Designing an antibody against a Zixibacteria cupin domain protein

The target is a Cupin 2 conserved barrel domain-containing protein from unclassified candidate division Zixibacteria: MKLKKEEIPVALKLPVATFRVSEWDDMAVAYVKLAAGADATPLLEGLQGDKCQCPHWGYMLEGAIHVRYSNGDEEVCKAGEMFYWPAGHTVWVKEDTAFVEFSPKKELKKVYDHIGNKVASVS

The starting antibody Fv, with heavy (H:) and light (L:) chains each numbered sequentially: VH: QVQLVQSGGGVVQPRRSLRLSCAASGFTVSNAIVHWVRQAPGKGLEWVAVILSINGLTYYADSVKGRFTVSRDNSKNTLYLQMNSLRAEDTSVYYCARFLNYRGGYSSAQSYLDTWGQGTLVTVSS VL: QPVLTQPPSASGSPGQRVTISCSGSSSNIGSNSVNWYQQLPGTAPKLLIYSNNKRASGVPDRFSGSKSGTSASLAISGLQSEDEAVYYCAAYADELSAEVVFGGGTKLTVL

In silico complex, binder last:
């Protein structure tokens, strides 16, 4: 089975970020676009270590994404590179960025629900 | 319940300043995404600005960039629209509106303005 | 001028079905969900339809929305006098923009 980007349902929309996700078996298949200046770090506050605990496997399509891990290591993933972000990461971009990622669907849902609740501001 | 109560409007001369307030209840502004939308008399809705409070990012329509500033005061649970260098074409009813993104489940994450303030008239005239 | 195109007016008799169109582009409607807002005279807009076709809380099921390609439609069946209002479609300008674009509004008259 296959989907065009436009056929993938929007699972999370922030004003400058769009996450399109389809669930195939136990995996979430995601197409992600982030505008320059997007930073996940404040949105992840309250999760374990204030980091995303969902592992991601993926491929960078456009731009570059900065990653910080729980151990303090940092890297930049650029267009044309495959990546693996284990549990315990955060990300931000300095330019418009697009990538695909594959993740365990249950763990990804926990992160998206957290971000959604955070921006809905119920507390 | 969730509410946005607006204040601070009025009649002002061109090139002067005015600050609009948008007081929130039923949610905290510190994490909220709030848009400002205006409507000139007899006209349609026009987007003005947004604040992504959790990370402090602000974005503006080209027509107000450099003149308007969105801010918040978390201790008062209130958002502000500071309007400087006002022009006749800024005459409008100004609304603040909360952006709600969360629905639960992957298939229906959404991006809509679920709660609107009552509107505040700003008249810019000489 | 409004970025999304709507007819400036629409009308129908009580009990009839009326549709209101909204036309955009690949960057706005083609890439983002469409929302519809109802504005009664002298009041703030109120969310009517979100996510293309889902009704907001308290909205009767005679209101429905749809999206196809770069166009959207609001349908009102069983038209009632209290449905007289201005209806606006809205979407994000593109996948990475914080800007919300609106249609010019359609004034619905119940005859």
């Amino acid at each position: 089975m296959k989907l065009k980007k436009e056929e993938i349902p929007v699972a999370l929309k922030l004003p400058v970020a769009t996450f399109r996700v389809s669930e195939w078996d136990d995996m979430a298949v995601a197409y992600v676009k982030l505008a320059a200046g997007a930073d996940a770090t404040p949105l992840l506050e309250g999760l374990q270590g204030d980091k995303c605990q969902c592992p991601h496997w993926g491929y960078m399509l456009e731009g570059a994404i900065h990653v910080r891990y729980s151990n303090g290591d940092e890297e930049v993933c650029k267009a044309g590179e495959m990546f693996y972000w284990p549990a315990g990461h955060t990300v931000w971009v300095k330019e418009d960025t697009a990538f695909v990622e594959f993740s365990p669907k249950k763990e990804l849902k926990k992160v998206y629900d957290h971000i959604g609740n955070k921006v809905a501001s119920v507390s | 319940q969730v509410q946005l109560v607006q204040s601070g409007g009025g009649v002002v001369q061109p090139r002067r300043s005015l600050r609009l307030s948008c007081a929130a209840s039923g949610f905290t502004v510190s994490n909220a995404i709030v848009h400002w939308v205006r409507q000139a008399p007899g006209k349609g809705l026009e987007w003005v600005a947004v604040i992504l409070s959790i990370n402090g990012l602000t974005y503006y329509a080209d027509s107000v960039k450099g003149r308007f500033t969105v801010s918040r005061d978390n201790s008062k649970n209130t958002l502000y629209l500071q309007m400087n260098s006002l022009r006749a074409e800024d005459t409008s009813v100004y609304y603040c509106a909360r952006f709600l993104n969360y629905r639960g489940g992957y298939s229906s994450a959404q991006s809509y303005l679920d709660t609107w303030g009552q509107g505040t008239l700003v008249t810019v005239s000489s | 001028q409004p970025v999304l195109t709507q007819p400036p007016s629409a009308s129908g008799s009580p009990g009839q079905r009326v549709t209101i169109s909204c036309s955009g582009s690949s960057s706005n409607i083609g890439s983002n969900s469409v929302n519809w807002y109802q504005q009664l005279p002298g009041t703030a807009p109120k969310l009517l339809i979100y996510s293309n076709n889902k009704r907001a809380s308290g909205v009767p099921d005679r209101f429905s929305g749809s999206k196809s390609g770069t166009s959207a439609s609001l349908a009102i069946s069983g038209l009632q006098s209290e449905d007289e209002a201005v209806y606006y479609c809205a979407a994000y300008a593109d996948e990475l923009s914080a800007e919300v674009v609106f249609g010019g509004g359609t004034k619905l008259t119940v005859l």

All structures and binding outcomes described here were predicted by computation, and none was measured.

The first round combined H:Asn31→Phe, H:Arg98→Leu and H:Ser111→Gly, and computed binding fell sharply. H:Asn31 had rested against the target's Ser121 and H:Ser111 against Lys13, while H:Arg98 only grazed Ala120. The variant could not be placed reliably, so its contacts offered no explanation. An arginine at the base of CDR-H3 often supports the loop, and losing it may have mattered. The starting design remained the running best.

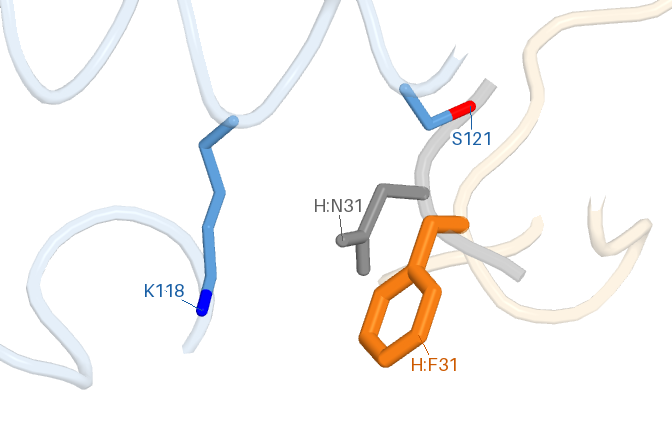
H:Asn31→Phe near target Lys118 and Ser121, with the old side chain in gray, the new one in orange and target residues in blue. Only one of the repeated predictions is pictured each time, with dashes for its possible hydrogen bonds; the discussion ignores those that don't recur across predictions.

Round two paired H:Ala32→Tyr with H:Tyr106→Leu and was predicted to be very harmful. H:Ala32 in CDR-H1 had made a backbone hydrogen bond to Ser121. H:Tyr106 in CDR-H3 had lain against a target patch formed by Ala11, Val21, Glu23, Lys109 and Tyr112. No trustworthy model of the complex emerged. Leucine may have covered that patch less well than a ring, or the new tyrosine may have crowded CDR-H1. Both mutations were dropped.

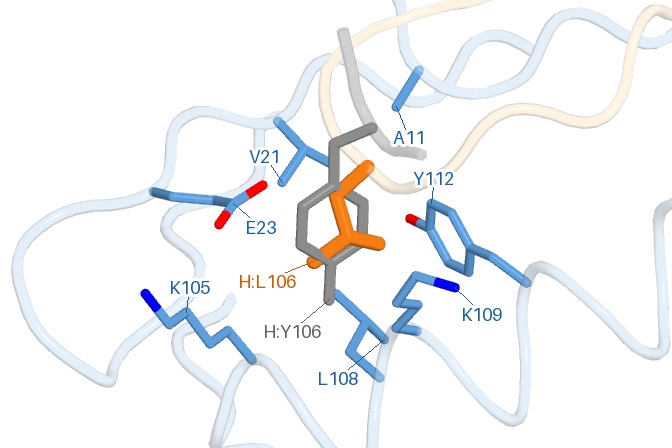
H:Tyr106→Leu among target Ala11, Val21, Glu23, Lys105, Leu108, Lys109 and Tyr112.

With H:Leu52→Ile and H:Arg103→Phe in round three, computed binding went up. Isoleucine at H:52 in CDR-H2 sat on target Pro15 just as leucine had. The visible change was in CDR-H3, where the arginine had found no lasting partner but phenylalanine settled against Ala11, Lys109, Tyr112 and Asp113. A ring can bury itself against a tyrosine and the aliphatic stem of a lysine, which plausibly explains the gain, although neither mutation was tested alone. Both entered the running best.

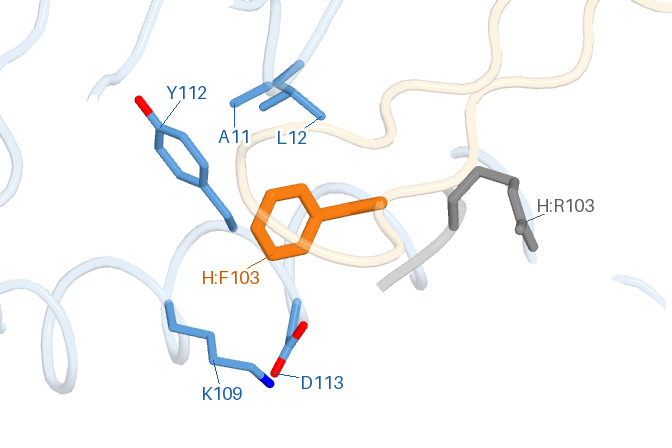
H:Arg103→Phe beside target Ala11, Leu12, Lys109, Tyr112 and Asp113.

In round four, H:Ile52→Lys and L:Ser97→Gln were predicted to destabilize the complex severely. The isoleucine had covered target Pro15, whereas L:Ser97 in CDR-L3 only brushed Lys13 and Pro15. The variant's position was too uncertain to read contacts from. A charge is costly to bury against a proline ring, making the lysine a reasonable suspect. The running best was unchanged.

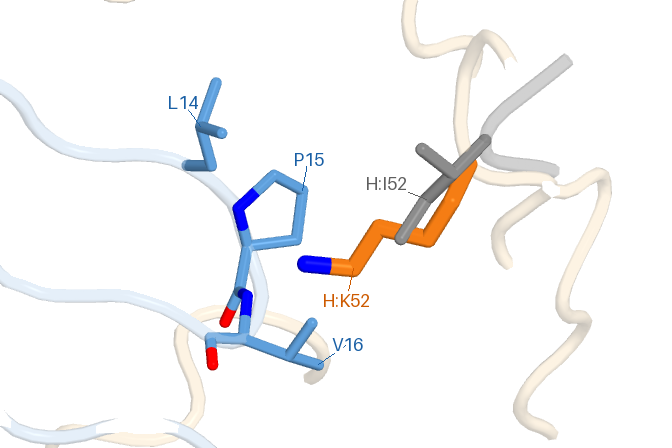
H:Ile52→Lys near target Leu14, Pro15 and Val16, with the variant laid onto the earlier design's pose.

Round five brought H:Ile54→Leu, L:Leu96→Tyr and L:Ser97→Gly, and computed binding dropped steeply. The contacts did not explain this. Leucine at H:54 still met the target's Pro42, Leu43 and Lys118. Tyrosine at L:96 kept the contacts with Lys33, Leu34, Ala35 and Asp96 and added a hydrogen bond to Glu62, while L:97 stayed marginal. None of these mutations was retained.

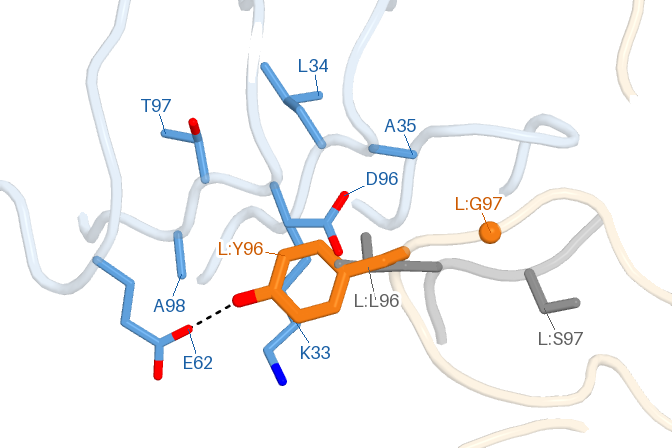
L:Leu96→Tyr and L:Ser97→Gly with target Lys33, Leu34, Ala35, Glu62, Asp96, Thr97 and Ala98.

H:Tyr102→Glu and H:Phe103→Asp, in round six, were predicted to be harmful. In the running best H:Tyr102 had no stable hold on the target, and glutamate found none either. Aspartate at H:103 gave up the ring's packing on Ala11, Lys109, Tyr112 and Asp113. That lost surface, perhaps with repulsion from Asp113, was the likely cost. The pair was discarded.

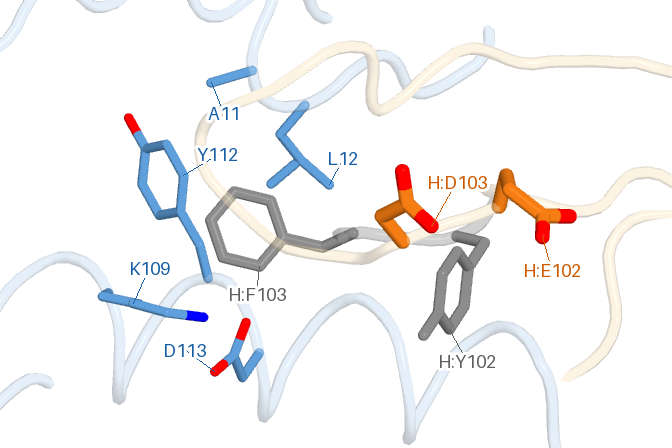
H:Phe103→Asp and H:Tyr102→Glu near target Ala11, Leu12, Lys109, Tyr112 and Asp113.

Round seven tried H:Phe99→Leu, H:Ser107→Gly and L:Ala98→Lys, and computed binding went far down. All three positions touched the target only lightly, but their neighbors changed: H:99 moved from Lys13 and Pro15 to Ser121, H:107 from Pro9 to Val10 and Ala11, and L:98 from Pro15 toward Ala35 and Asp96. Elsewhere, H:Ile33 lost Val119, H:Ile54 lost Pro42 and H:Phe103 traded Ala11 for Leu12. The antibody appeared to have shifted, and new CDR-H2 contacts with Ala36 and Gly37 evidently did not compensate. The running best stood.

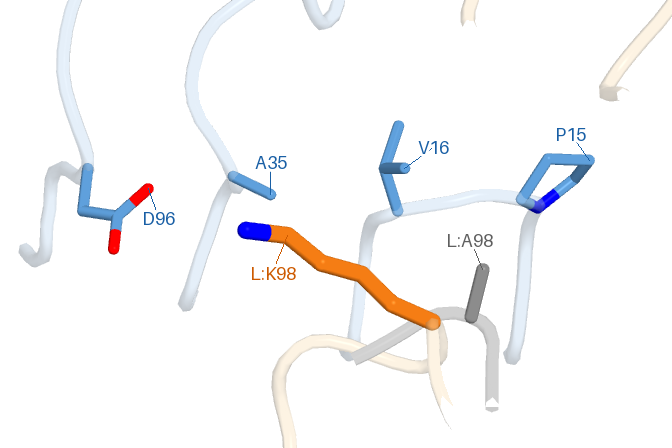
L:Ala98→Lys near target Pro15, Val16, Ala35 and Asp96.

In round eight, H:Ile54→Leu together with H:Phe99→Ala was predicted to be strongly destabilizing. H:Ile54 had sat against the target's Pro42, Leu43 and Lys118, and H:Phe99 at the edge of Lys13 and Pro15. No dependable binding geometry was found. Each position had now been changed in two poor variants, always alongside other mutations, which suggested sensitivity without proving it. Both original residues stayed.

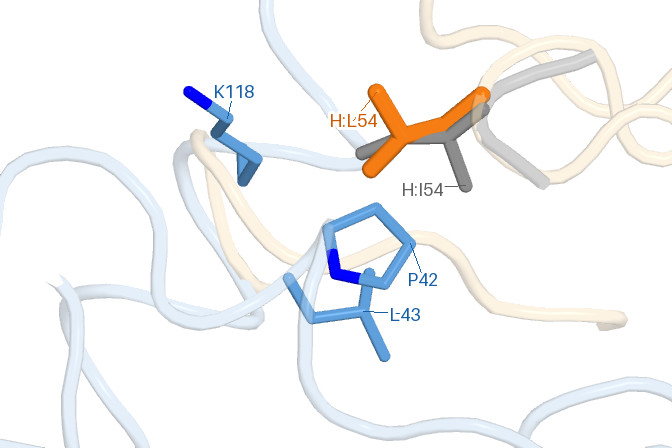
H:Ile54→Leu with target Pro42, Leu43 and Lys118, the variant laid onto the earlier design's pose.

Round nine combined H:Phe103→Glu, L:Asn32→Trp and L:Glu95→Tyr, with a large fall in computed binding. L:Glu95 in CDR-L3 had formed salt bridges with the target's Lys5, Arg20 and Lys33, plus a backbone hydrogen bond to Thr18. A neutral tyrosine cannot replace that charge pairing. The variant also removed the H:103 ring from Tyr112 and put a bulky residue where L:Asn32 had just reached Lys13. Any of these might have contributed, and the modelled complex was too uncertain to distinguish them. Nothing was carried forward.

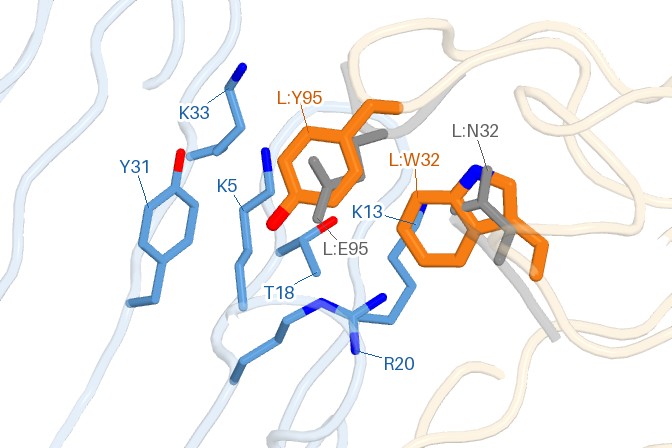
L:Glu95→Tyr and L:Asn32→Trp with target Lys5, Lys13, Thr18, Arg20, Tyr31 and Lys33.

Round ten made H:Asn101→Ala, H:Phe103→Tyr and H:Tyr106→Phe, a combination predicted to be helpful. Tyrosine at H:103 kept the packing on target Ala11, Lys109 and Tyr112, reached Val21 and hydrogen-bonded to Glu23. It thus took over part of the patch held by H:Tyr106, whose replacement lost the hydrogen bonds to the Lys105 and Lys109 backbone and only skimmed Pro9 and Glu23. Alanine at H:101 gave up a hydrogen bond to the Lys13 backbone and firm contact with Leu14. However, H:Gly104 gained a backbone hydrogen bond with Ala11, H:Tyr102 met Gly116 and H:Ala109 met Leu12. The gain seemed to come from the loop reseating as a whole, and all three mutations joined the running best.

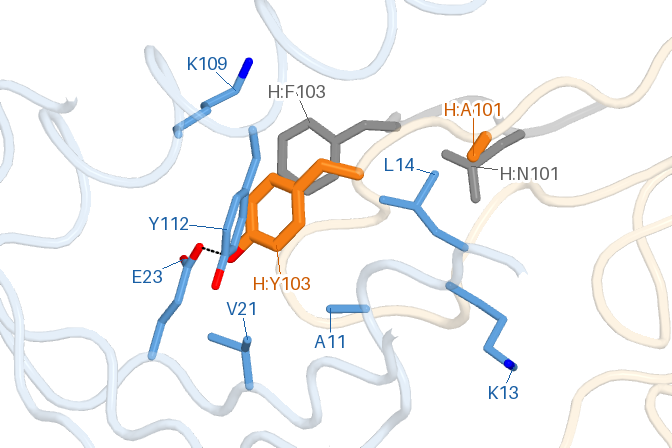
H:Phe103→Tyr and H:Asn101→Ala with target Ala11, Lys13, Leu14, Val21, Glu23, Lys109 and Tyr112.

Computed binding went down in round eleven, with H:Thr28→Asp, H:Tyr103→Ile and H:Ser111→Lys. Isoleucine at H:103 left the tyrosine's patch entirely and touched Gly116 instead. H:111 exchanged a hydrogen bond to the Lys13 backbone for one to Asn117, while H:28 still bonded to Ser121. H:Phe106 moved onto Val21 and Glu23, but H:Ile33 lost Val119 and H:Phe99 lost Pro15. Hydrophobicity alone was apparently not enough at H:103, though the other mutations may have shared the blame. The variant was set aside.

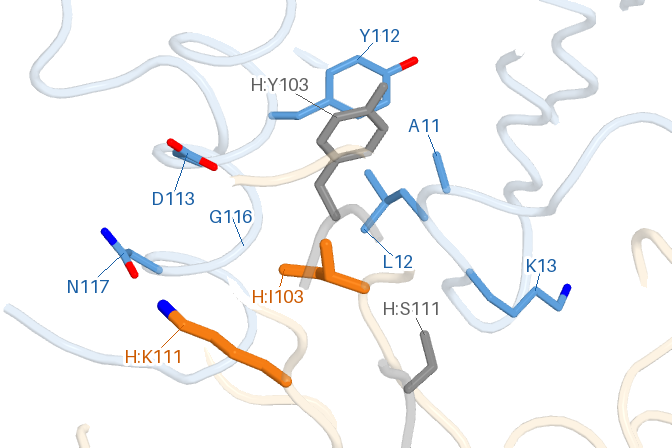
H:Tyr103→Ile and H:Ser111→Lys near target Ala11, Leu12, Lys13, Tyr112, Asp113, Gly116 and Asn117.

Round twelve, H:Tyr103→Thr with H:Ser108→Ile, was predicted to destabilize the complex. Threonine met target Leu12 and Tyr112 and hydrogen-bonded to Asp113, but no longer reached Ala11, Val21, Glu23 or Lys109. H:Gly104 lost its bond to Ala11, and H:108 remained at the fringe of Val10. H:Phe106 again moved into the vacated space, seemingly without making up for the missing ring. The running best kept its tyrosine and serine.

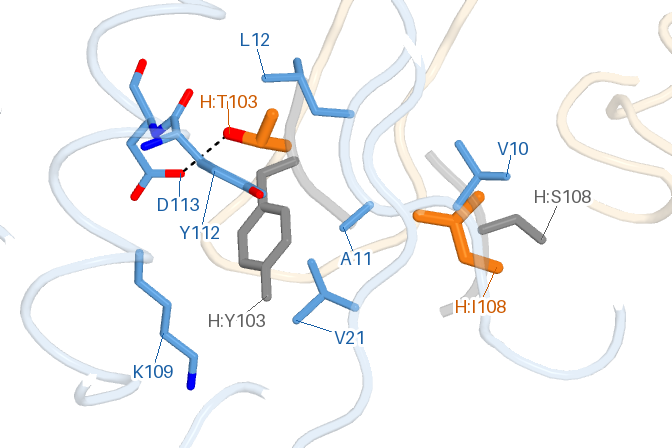
H:Tyr103→Thr and H:Ser108→Ile with target Val10, Ala11, Leu12, Val21, Lys109, Tyr112 and Asp113.

H:Thr28→Ser and H:Ala109→Gly, in round thirteen, lowered computed binding. Each removed just a methyl group, yet H:28 lost its backbone hydrogen bond with target Ser121, and H:109 lost one with Val10 along with its snug fit against Ala11 and Leu12. Those methyl groups may have helped hold the backbone in position, especially as glycine adds flexibility. Neither mutation was kept.

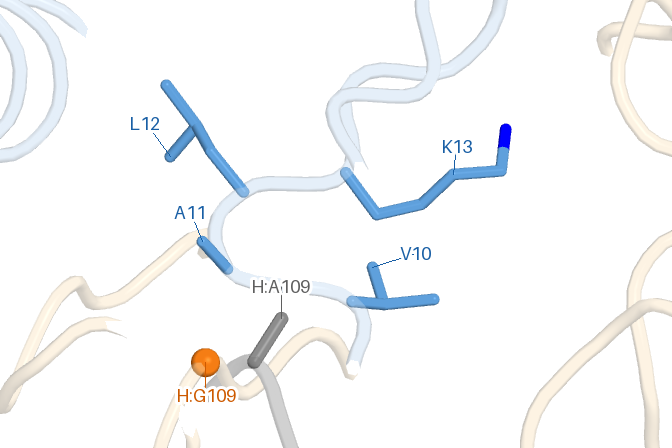
H:Ala109→Gly beside target Val10, Ala11, Leu12 and Lys13.

Round fourteen introduced H:Asn55→Leu and H:Ala101→Thr, which were predicted to stabilize the complex. In CDR-H2, the asparagine had only hovered near target Asp39 and Pro42, whereas leucine joined H:Ile54 on the hydrophobic Pro42 and Leu43. Threonine at H:101 replaced alanine's glancing contacts with a hydrogen bond to the Lys13 backbone and packing on Leu14 and Val119, a setting suited to its hydroxyl and methyl groups. H:Phe106 also settled onto Ala11 and Val21, while H:Tyr102 let go of Gly116. Either mutation could have supplied the gain, and both were kept.

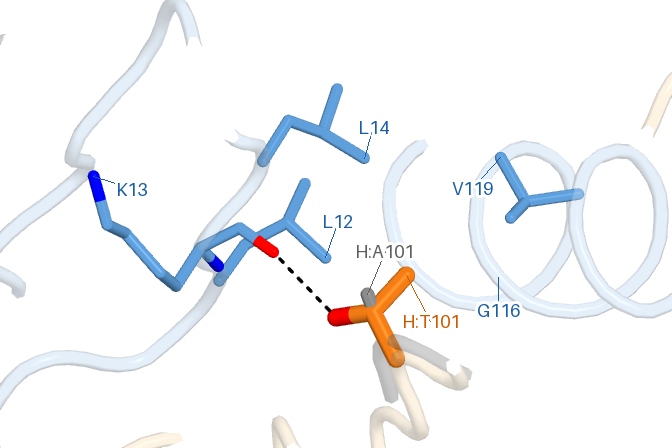
H:Ala101→Thr with target Leu12, Lys13, Leu14, Gly116 and Val119.

That variant was the best overall, with a confidently modelled interface and far better predicted binding than the start. It carried H:Leu52→Ile, H:Asn55→Leu, H:Asn101→Thr, H:Arg103→Tyr and H:Tyr106→Phe, with the light chain unchanged.

Its sequence: VH: QVQLVQSGGGVVQPRRSLRLSCAASGFTVSNAIVHWVRQAPGKGLEWVAVIISILGLTYYADSVKGRFTVSRDNSKNTLYLQMNSLRAEDTSVYYCARFLTYYGGFSSAQSYLDTWGQGTLVTVSS VL: QPVLTQPPSASGSPGQRVTISCSGSSSNIGSNSVNWYQQLPGTAPKLLIYSNNKRASGVPDRFSGSKSGTSASLAISGLQSEDEAVYYCAAYADELSAEVVFGGGTKLTVL

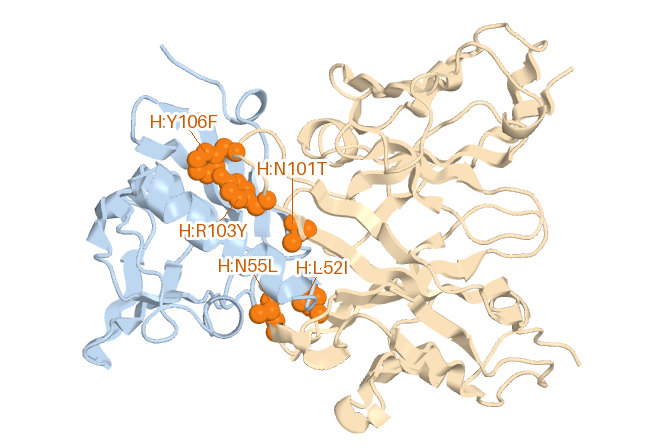
The whole final complex, with the target in pale blue, the antibody in pale orange and side chains that differ from the start as orange spheres.

Against this target, the predictions favor aromatic rings at H:103 and H:106, together covering Ala11, Val21 and the helical face around Lys109 and Tyr112. They favor hydrophobic side chains at H:33, H:52 and H:99 around Pro15, at H:54 and H:55 on Pro42 and Leu43, and at L:96 beside Leu34 and Ala35. A small polar residue such as threonine suits H:101, between the Lys13 backbone and Leu14, as alanine suits H:109 against Val10 and Ala11. Glutamate at L:95 complements the basic cluster of Lys5, Arg20 and Lys33. The predictions argue against acidic or other nonaromatic residues at H:103, lysine at H:52, leucine at H:54 or H:106, glycine substitutions in CDR-H3 and loss of the L:95 charge. Because every round changed several residues at once, these preferences are inferences, best supported at H:103.